# Antibody Fv designs against a Nocardia mangyaensis glyoxalase

Target glyoxalase: MTDSVAPVPEGYHSITCFLAVPDGNAAIDFYTAVFGAKLLSRADLPDGQPAHAELLIGDSTLQLGMPIPDNNVRAPENWVHTSIVHYCPDVDAAIARAIAHGARSAEQPQTFVTGDRYGVVIDPFGHRWAVMTRVEDVSRDEADRRVAEWMRTQ

Starting Fv, numbered sequentially along each chain: VH: QVQLVQSGAEVKKPGSSVKVSCKASGGTYRFYYFGWVRQAPGQGLEWVGSVSAYTGDTNYARKFQGRVTITADKSSNIAYMELTSLRFEDTAVYYCARIEFIVKDLYDANSLSPTLVWGQGTTVTVSS VL: QSALTQPPSASGSPGQSVTISCTGTYNDVENYVSVSWYQQHAGKVPKLMIFEANKRPSGVPDRFSGSKSGNTASLTVSGLQAEDEADYYCSSLELYNVYVVFGGGTKLTVL

Predicted complex (target, then binder):
């Protein structure tokens, strides 16, 4: 029985982000409305905020929770050090929904040489999202060549 | 059923300021915008600006830039619009509104539809 | 510069149909998220009649209909009645500025 445990559970991937947010209940609501997140589980603090919550966005899980002061995990306040890349069927619709729900536009949707159409928002909790839709299938080698050429012209 | 209740009518002198309040009740979703719309006597609807109820971020119509300050207190669910350096032309009914966005399907390419839930209006009269 | 253009007036006799247009300056209607329509009787708060270009909220009679083609949205009032006499405004959104755009309004007169 116990010797058949899968180390990486079905439905999970090797990398899963945990986001510290200043208001976990608000974050669950936002990601539900903007990215179609589905709440899988949560474990609450005594005040009813999530210490840990797990959301399904597309085929991937995202974890979030309230900061724990002594754990050196804080919500973003100034500069972000990470950007979360979210592939979705329609970046223009997703960015529009994000702005409608209080996110700030950092880059309006545009198509990059790699065949990705992308836009960037800062969500109400300070996290940076690069939202993308693949609009042209370009091989890895061709994409690398296009990026190298693009970089030479910058 | 969201309801918006505004502060009462104001009579002000030219050069003074007015601050109108708007309290939202009846809704549970927190990611929306307050907006302000004015209507001078016999005139059309004119957008003043918006504030995110959650983040406090603002956007002002160019005509009002520099004279208007719009704020939101997310703990009380009250928005404020302050208009300074009042002129006779600022005599109007000032409506607060909640901008609602209808989401039918995450990937519906057709539309987001902004709809407004309106407060009852606050009459501001600027007279000497 | 985003703008929505409406005729300043429209009229019809009881039982007729009247259509009010709303046209953007740059394909703005096509570039806006979608269009809503408001009815305002004198001295009253505007009332939502149409959202998502062609949908009616509960309680709005089905003689009010909306449509969109290119950069023009239309409100049609069929079976015109005396109580339909009001001002009508179209509205949309400049998304990245979170700026609600109103048309100039159309005064509908029932003859």
């Amino acid at each position: 029985m116990t010797d058949s445990v899968a180390p990486v559970p079905e439905g999970y991937h090797s990398i899963t982000c945990f986001l510290a947010v200043p208001d976990g209940n608000a974050a669950i609501d936002f990601y539900t409305a903007v990215f179609g997140a589905k709440l899988l589980s949560r474990a609450d603090l005594p005040d009813g905020q999530p210490a840990h919550a797990e959301l399904l966005i597309g085929d991937s899980t995202l974890q979030l929770g309230m900061p724990i002061p002594d754990n050196n995990v804080r919500a973003p306040e100034n500069w972000v050090h990470t950007s979360i890349v979210h592939y979705c069927p329609d970046v223009d619709a997703a960015i529009a929904r994000a702005i409608a729900h209080g996110a700030r536009s950092a880059e309006q949707p545009q198509t990059f040489v790699t065949g990705d159409r992308y836009g960037v928002v800062i969500d109400p909790f300070g996290h940076r999202w690069a939202v993308m839709t693949r609009v042209e299938d370009v091989s890895r080698d061709e994409a690398d060549r296009r990026v190298a050429e693009w970089m030479r012209t910058q | 059923q969201v309801q918006l209740v505004q502060s009462g009518a104001e009579v002000k002198k030219p050069g003074s300021s007015v601050k109108v309040s708007c309290k939202a009740s009846g809704g549970t979703y927190r990611f929306y915008y307050f907006g302000w719309v004015r209507q001078a006597p016999g005139q059309g609807l004119e957008w003043v600006g918006s504030v995110s109820a959650y983040t406090g971020d603002t956007n002002y119509a160019r005509k009002f830039q520099g004279r208007v300050t719009i704020t939101a207190d997310k703990s009380s669910n009250i928005a404020y619009m302050e208009l300074t350096s009042l002129r006779f032309e600022d005599t109007a009914v000032y409506y607060c509104a909640r901008i609602e966005f209808i989401v039918k399907d995450l990937y519906d390419a057709n539309s987001l539809s902004p709809t407004l839930v309106w407060g009852q209006g606050t009459t501001v009269t600027v007279s000497s | 510069q985003s703008a929505l253009t409406q005729p300043p007036s429209a009229s019809g006799s009881p039982g007729q149909s009247v259509t009010i247009s709303c046209t953007g300056t740059y394909n703005d209607v096509e570039n806006y998220v979608s269009v809503s329509w408001y009815q305002q009787h004198a001295g009253k708060v505007p009332k939502l009649m149409i959202f998502e270009a062609n949908k009616r909220p509960s309680g709005v009679p089905d003689r009010f209909s909306g449509s969109k083609s290119g950069n023009t949205a239309s409100l049609t009032v069929s079976g015109l009645q005396a109580e339909d006499e009001a001002d009508y405004y179209c509205s949309s959104l400049e998304l990245y500025n979170v700026y609600v755009v109103f048309g100039g309004g159309t005064k509908l007169t029932v003859l």

Every structure and effect described here is a computed prediction rather than a measurement.

## The CDR-H3 loop

Problem: Can I order H:Ser52Ala, H:Leu106Phe and L:Pro57Ala together without losing binding?

Solution: Yes, predicted binding improves, and this mutant becomes the template, the base for further edits. H:Phe106 keeps leucine's packing on target Gly36 and Arg97 and its backbone hydrogen bond to Arg97, and also reaches Phe35. (Unprefixed numbered residues are the target's.) The broader ring may help, though it is not tested alone. Neither new alanine makes steady contact.

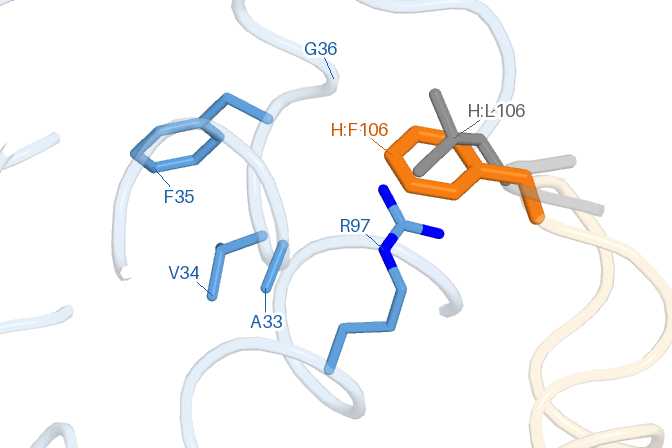
H:Leu106Phe near Phe35, Gly36 and Arg97, with the old side chain gray, the new orange and target residues blue. Only one of the repeated predictions is pictured each time, with dashes for its possible hydrogen bonds; the discussion ignores those that don't recur across predictions.

Problem: Is H:Leu112Ile predicted to be the better binder?

Solution: No, it is predicted comparable, so the template stays. Leucine rests on Ala96, and isoleucine adds Arg97 and Ala100. However, H:Tyr33 leaves Ala100 and H:Tyr107 leaves Pro89, perhaps cancelling the gain.

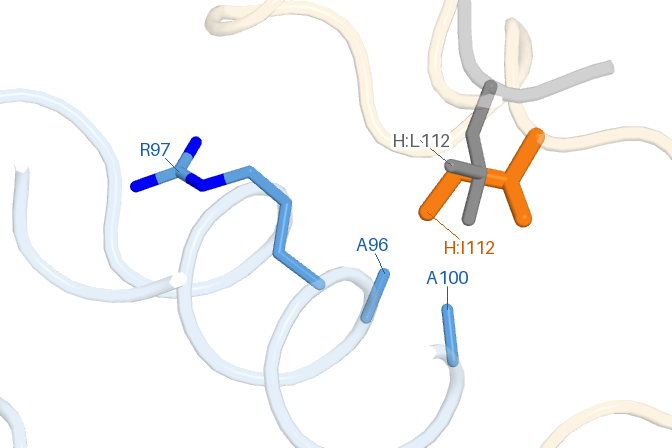
H:Leu112Ile beside Ala96, Arg97 and Ala100.

Problem: What would you expect from combining H:Val103Ile, H:Tyr107Asp, H:Pro114Ala and L:Val35Pro?

Solution: Stronger predicted binding, and all four are carried forward. The longer H:Ile103 lies against Arg97, which valine only grazes, plausibly using arginine's hydrocarbon stem. H:Asp107 gives up tyrosine's packing on Pro89 for faint contact with Asp90, Ala93 and Arg97. The other two sites stay off the target, while H:Tyr33 loses Ala100 and H:Leu112 loses Ala96. No single edit can take the credit.

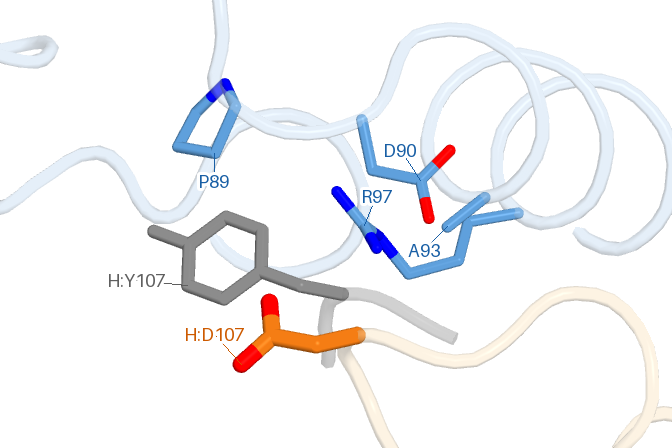
H:Tyr107Asp near Pro89, Asp90, Ala93 and Arg97.

## The heavy chain's aromatic side chains

Problem: Is it safe to order H:Phe31Trp with H:Phe101Leu and H:Asp108Gln?

Solution: No, predicted binding drops sharply. H:Phe31, in CDR-H1, nestles among Ala26, Phe30, His101, Pro124 and Phe125. Tryptophan loses Phe30 and may fit this largely nonpolar patch poorly. H:Leu101 still meets Ala100, and H:Gln108 loses a marginal contact with Ala93. These small changes do not fully explain the fall.

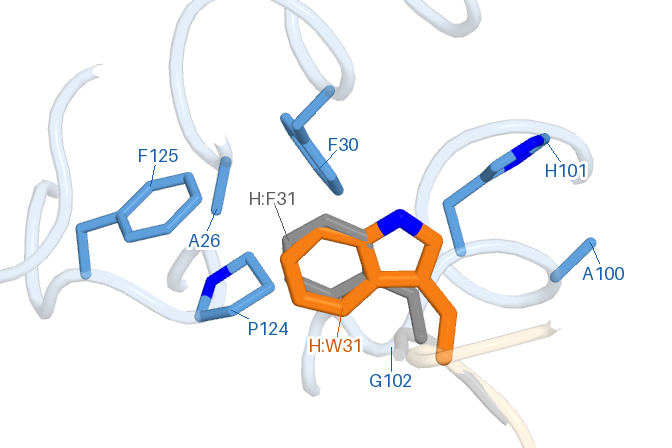
H:Phe31Trp among Ala26, Phe30, His101, Pro124 and Phe125.

Problem: Does the mutant with H:Tyr29Arg, H:Tyr54Lys and H:Phe106Leu bind better?

Solution: No, it is predicted worse. H:Arg29 loses tyrosine's hydrogen bond and packing with His101. H:Lys54 abandons Pro124 and Phe125, a nonpolar surface that probably suits a ring better than a charge. H:Leu106 keeps its hold on Arg97, but the salt bridge from H:Arg30 to Asp23 disappears.

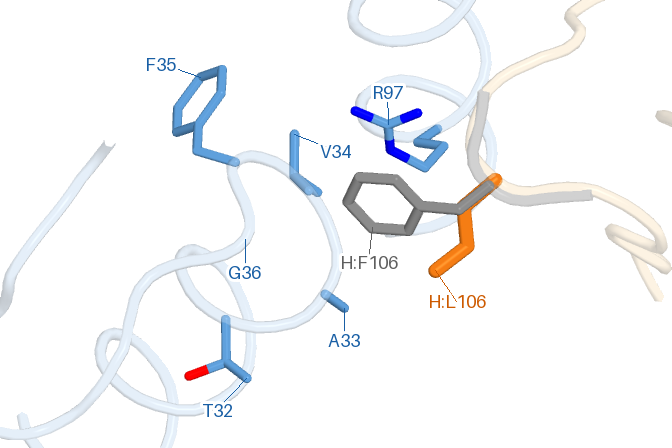
H:Phe106Leu near Gly36 and Arg97.

Problem: What should H:Phe106Tyr, H:Asp107Tyr, H:Ala109Ile and L:Asp28Gln together do to binding?

Solution: Probably nothing, by prediction, and the template stays. H:Tyr106 adds hydrogen bonds to the backbone of Val34, Phe35 and Gly36, which may merely replace bonds to water. H:Ile109 keeps Asp92 and trades Ala93 for Ala96. H:Tyr107 is as peripheral as the aspartate, and L:Gln28 makes no steady contact.

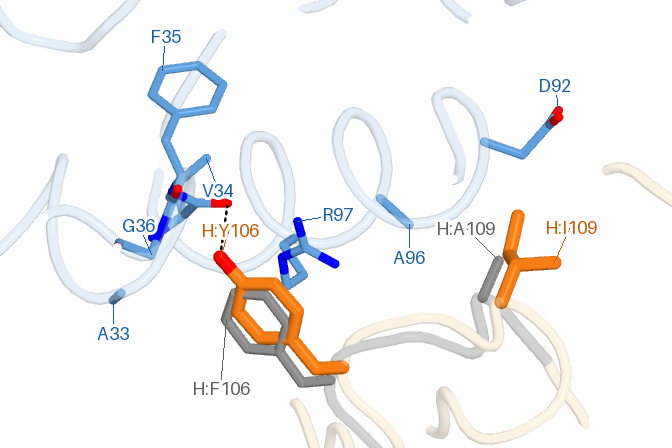
H:Phe106Tyr and H:Ala109Ile with Val34, Phe35, Gly36, Asp92 and Ala96.

Problem: Can I order H:Tyr33Gly, H:Phe101Tyr and H:Asp108Ile without worry?

Solution: No, predicted binding falls steeply, and the mutant cannot be placed reliably on the target. In the template, H:Tyr33 hydrogen-bonds to the backbone of Ile99 and Ala103 and lies against Gly102, a role glycine has no side chain to fill. That is a plausible cause, but the added hydroxyl beside Ala100 or the lost charge near Ala93 could contribute.

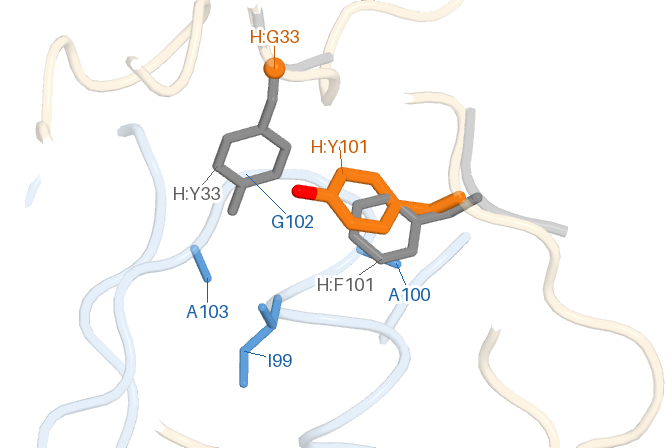
H:Tyr33Gly and H:Phe101Tyr laid onto the template's pose, near Ile99, Ala100, Gly102 and Ala103.

Problem: Is the H:Tyr29Val, H:Tyr54Trp and H:Asp57Asn mutant the better binder?

Solution: No, it is predicted about equal and is not kept. H:Trp54 holds Pro124 and Phe125 and extends to Asp23 and Ala26. That wider coverage may offset the losses: H:Val29 leaves His101, neutral H:Asn57 forfeits the salt bridge to Arg104, and H:Arg30 loses its bridge to Asp23.

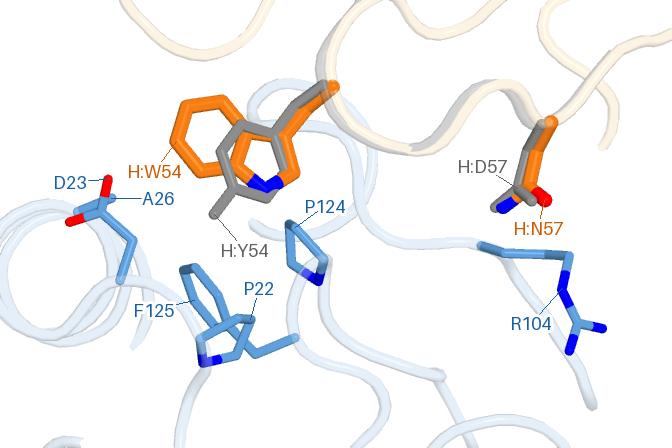
H:Tyr54Trp and H:Asp57Asn with Asp23, Ala26, Arg104, Pro124 and Phe125.

Problem: What would you expect H:Tyr29Ser to do on its own?

Solution: Strengthen predicted binding, making this the new template. Serine gives up tyrosine's hydrogen bond and packing with His101 and gains nothing steady. The contacts do not explain the improvement, but the tyrosine appears dispensable.

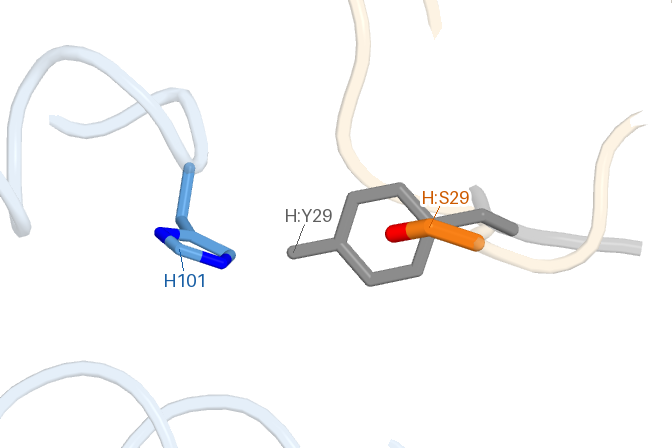
H:Tyr29Ser beside His101.

Problem: Can I order H:Phe31Gly without losing binding?

Solution: No, predicted binding drops. All the ring's packing, from Ala26 to Phe125, vanishes, and H:Tyr54 slips off Ala26. New hydrogen bonds from H:Gly31 and H:Tyr33 to the backbone of Gly102 and Ala103, respectively, apparently cannot replace that buried nonpolar surface.

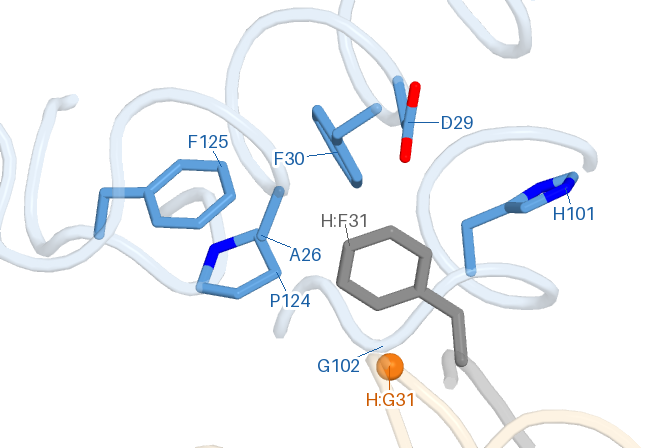
H:Phe31Gly near Ala26, Phe30, His101, Gly102, Pro124 and Phe125.

## The Asp92 to Ile99 stretch and its neighbours

Problem: Does combining H:Asp57Glu, H:Asp107Gly, H:Ala109Gly and L:Leu95Val give a better binder?

Solution: No, it is predicted worse. H:Glu57 preserves the Arg104 salt bridge, but the other side chains shrink. H:Gly109 loses Asp92 and Ala93, H:Gly107 only brushes Asp90, and L:Val95 loses Ala96 and scarcely reaches Ile99. H:Phe106 also drops its backbone bond to Arg97. Although H:Tyr33 regains Ala100, thinner packing along this helix may explain the decline.

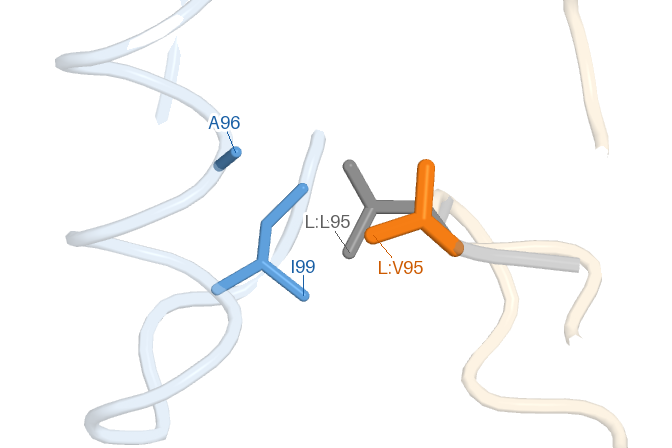
L:Leu95Val beside Ala96 and Ile99.

Problem: What should H:Thr55His, L:Leu95Ser, L:Tyr96Thr and L:Val98Leu do together?

Solution: Greatly weaken predicted binding, leaving no dependable model of the complex. In the template's CDR-L3, L:Leu95 covers Ala96 and Ile99, while L:Tyr96 spans Ile99, Ser105, Gln108 and Pro109. Small polar replacements probably strip away that cover. The other edits may matter too, since H:Thr55 rests on Pro124 and L:Val98 skims Ile99.

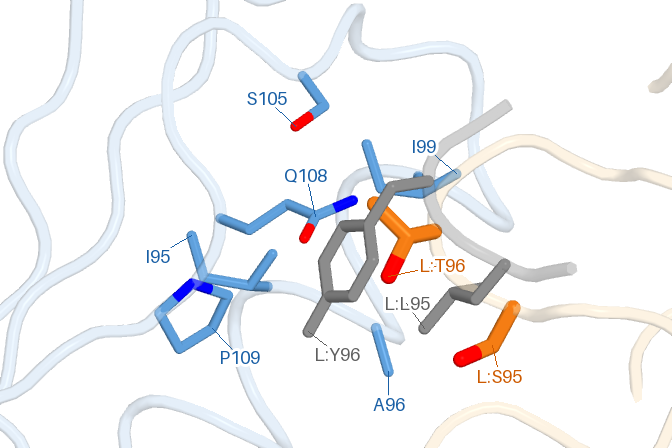
L:Tyr96Thr and L:Leu95Ser near Ala96, Ile99, Ser105, Gln108 and Pro109.

## CDR-H1 and CDR-L2

Problem: Is H:Phe31Asn safe to order?

Solution: No, binding is predicted to drop. The small, polar asparagine keeps none of the ring's contacts. The interface shifts, bringing H:Tyr32 onto His101 and Gly102 and H:Tyr33 onto Ile99, while H:Arg30 loses Asp23 and H:Ala109 loses Ala93.

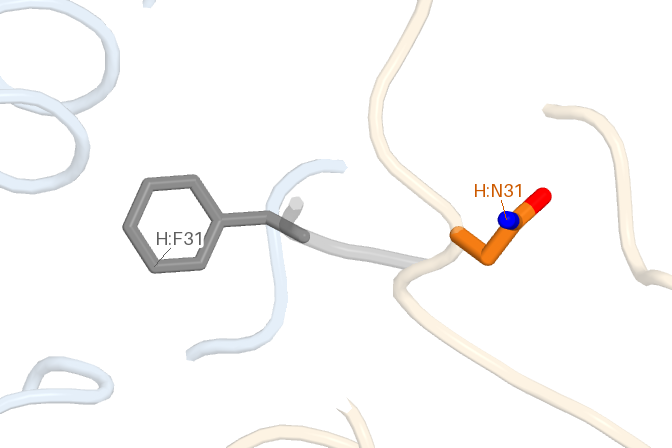
H:Phe31Asn, with the template laid onto the new pose and no target residue close enough to draw.

Problem: Is H:Phe31His predicted to be the better binder?

Solution: No, it is predicted worse. Histidine makes no steady contact, suggesting that a smaller, polar ring cannot stand in for phenylalanine. H:Tyr32 again moves onto His101 and Gly102, and H:Tyr33 bonds to the Ala103 backbone, but H:Arg30 loses Asp23 and H:Tyr54 loses Ala26.

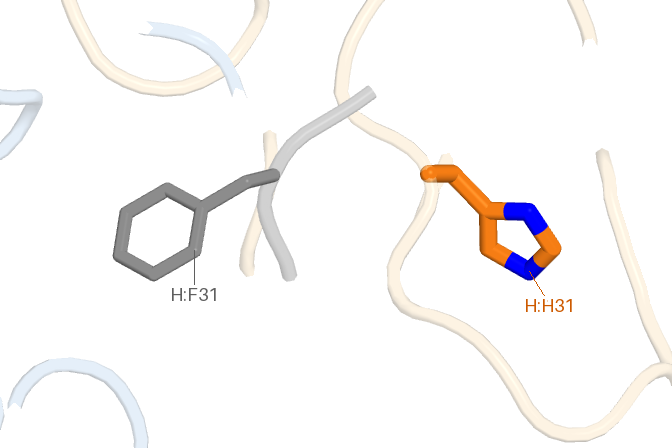
H:Phe31His, with the template laid onto the new pose and no target residue close enough to draw.

Problem: What would you expect from L:Asn54Ser?

Solution: No real change in predicted binding, so the template stays. Neither residue at this CDR-L2 site makes steady contact with the target.

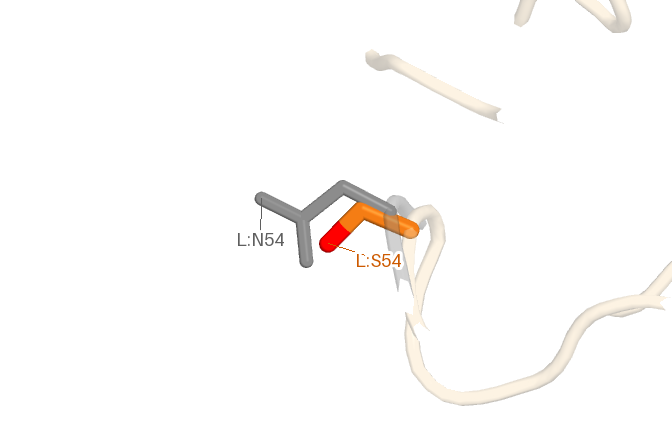
L:Asn54Ser, with no target residue close enough to draw.

## The whole interface

The best design carries H:Tyr29Ser, H:Ser52Ala, H:Val103Ile, H:Leu106Phe, H:Tyr107Asp, H:Pro114Ala, L:Val35Pro and L:Pro57Ala. It is predicted to bind far better than the start, with a confidently modelled interface.

Final Fv: VH: QVQLVQSGAEVKKPGSSVKVSCKASGGTSRFYYFGWVRQAPGQGLEWVGSVAAYTGDTNYARKFQGRVTITADKSSNIAYMELTSLRFEDTAVYYCARIEFIIKDFDDANSLSATLVWGQGTTVTVSS VL: QSALTQPPSASGSPGQSVTISCTGTYNDVENYVSPSWYQQHAGKVPKLMIFEANKRASGVPDRFSGSKSGNTASLTVSGLQAEDEADYYCSSLELYNVYVVFGGGTKLTVL

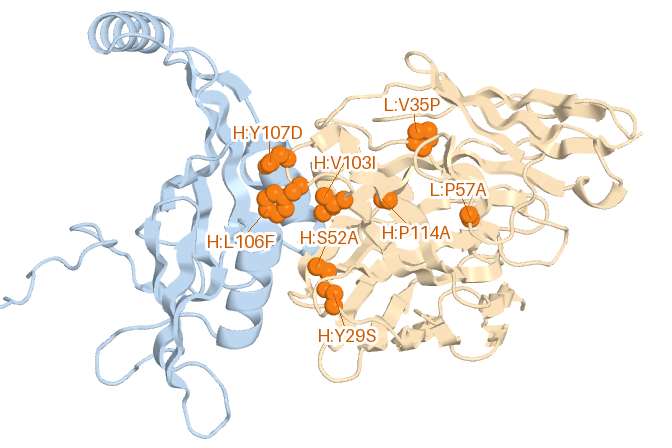
The final complex, with the target pale blue, the binder pale orange and changed side chains as orange spheres.

The predictions most clearly favor H:Phe31 on the patch formed by Ala26, Phe30, His101, Pro124 and Phe125, where glycine, asparagine and histidine each do worse alone. At the patch's edge, they favor small H:Ser29 over tyrosine.

Evidence from combined edits is less direct. It favors an aromatic ring in place of lysine at H:54, H:Tyr33 against the Ile99 backbone, and H:Ile103 and H:Phe106 around Arg97. It also supports nonpolar cover along the Asp92 to Ala100 helix from H:Phe101, H:Ala109, L:Leu95 and L:Tyr96. H:Arg30 bridges to Asp23 and Asp29, and H:Asp57 to Arg104, though the Asp23 and Arg104 bridges vanish in one comparable mutant.

The predictions argue against making the core packing residues small or polar, and against assuming that extra contacts alone make a better design.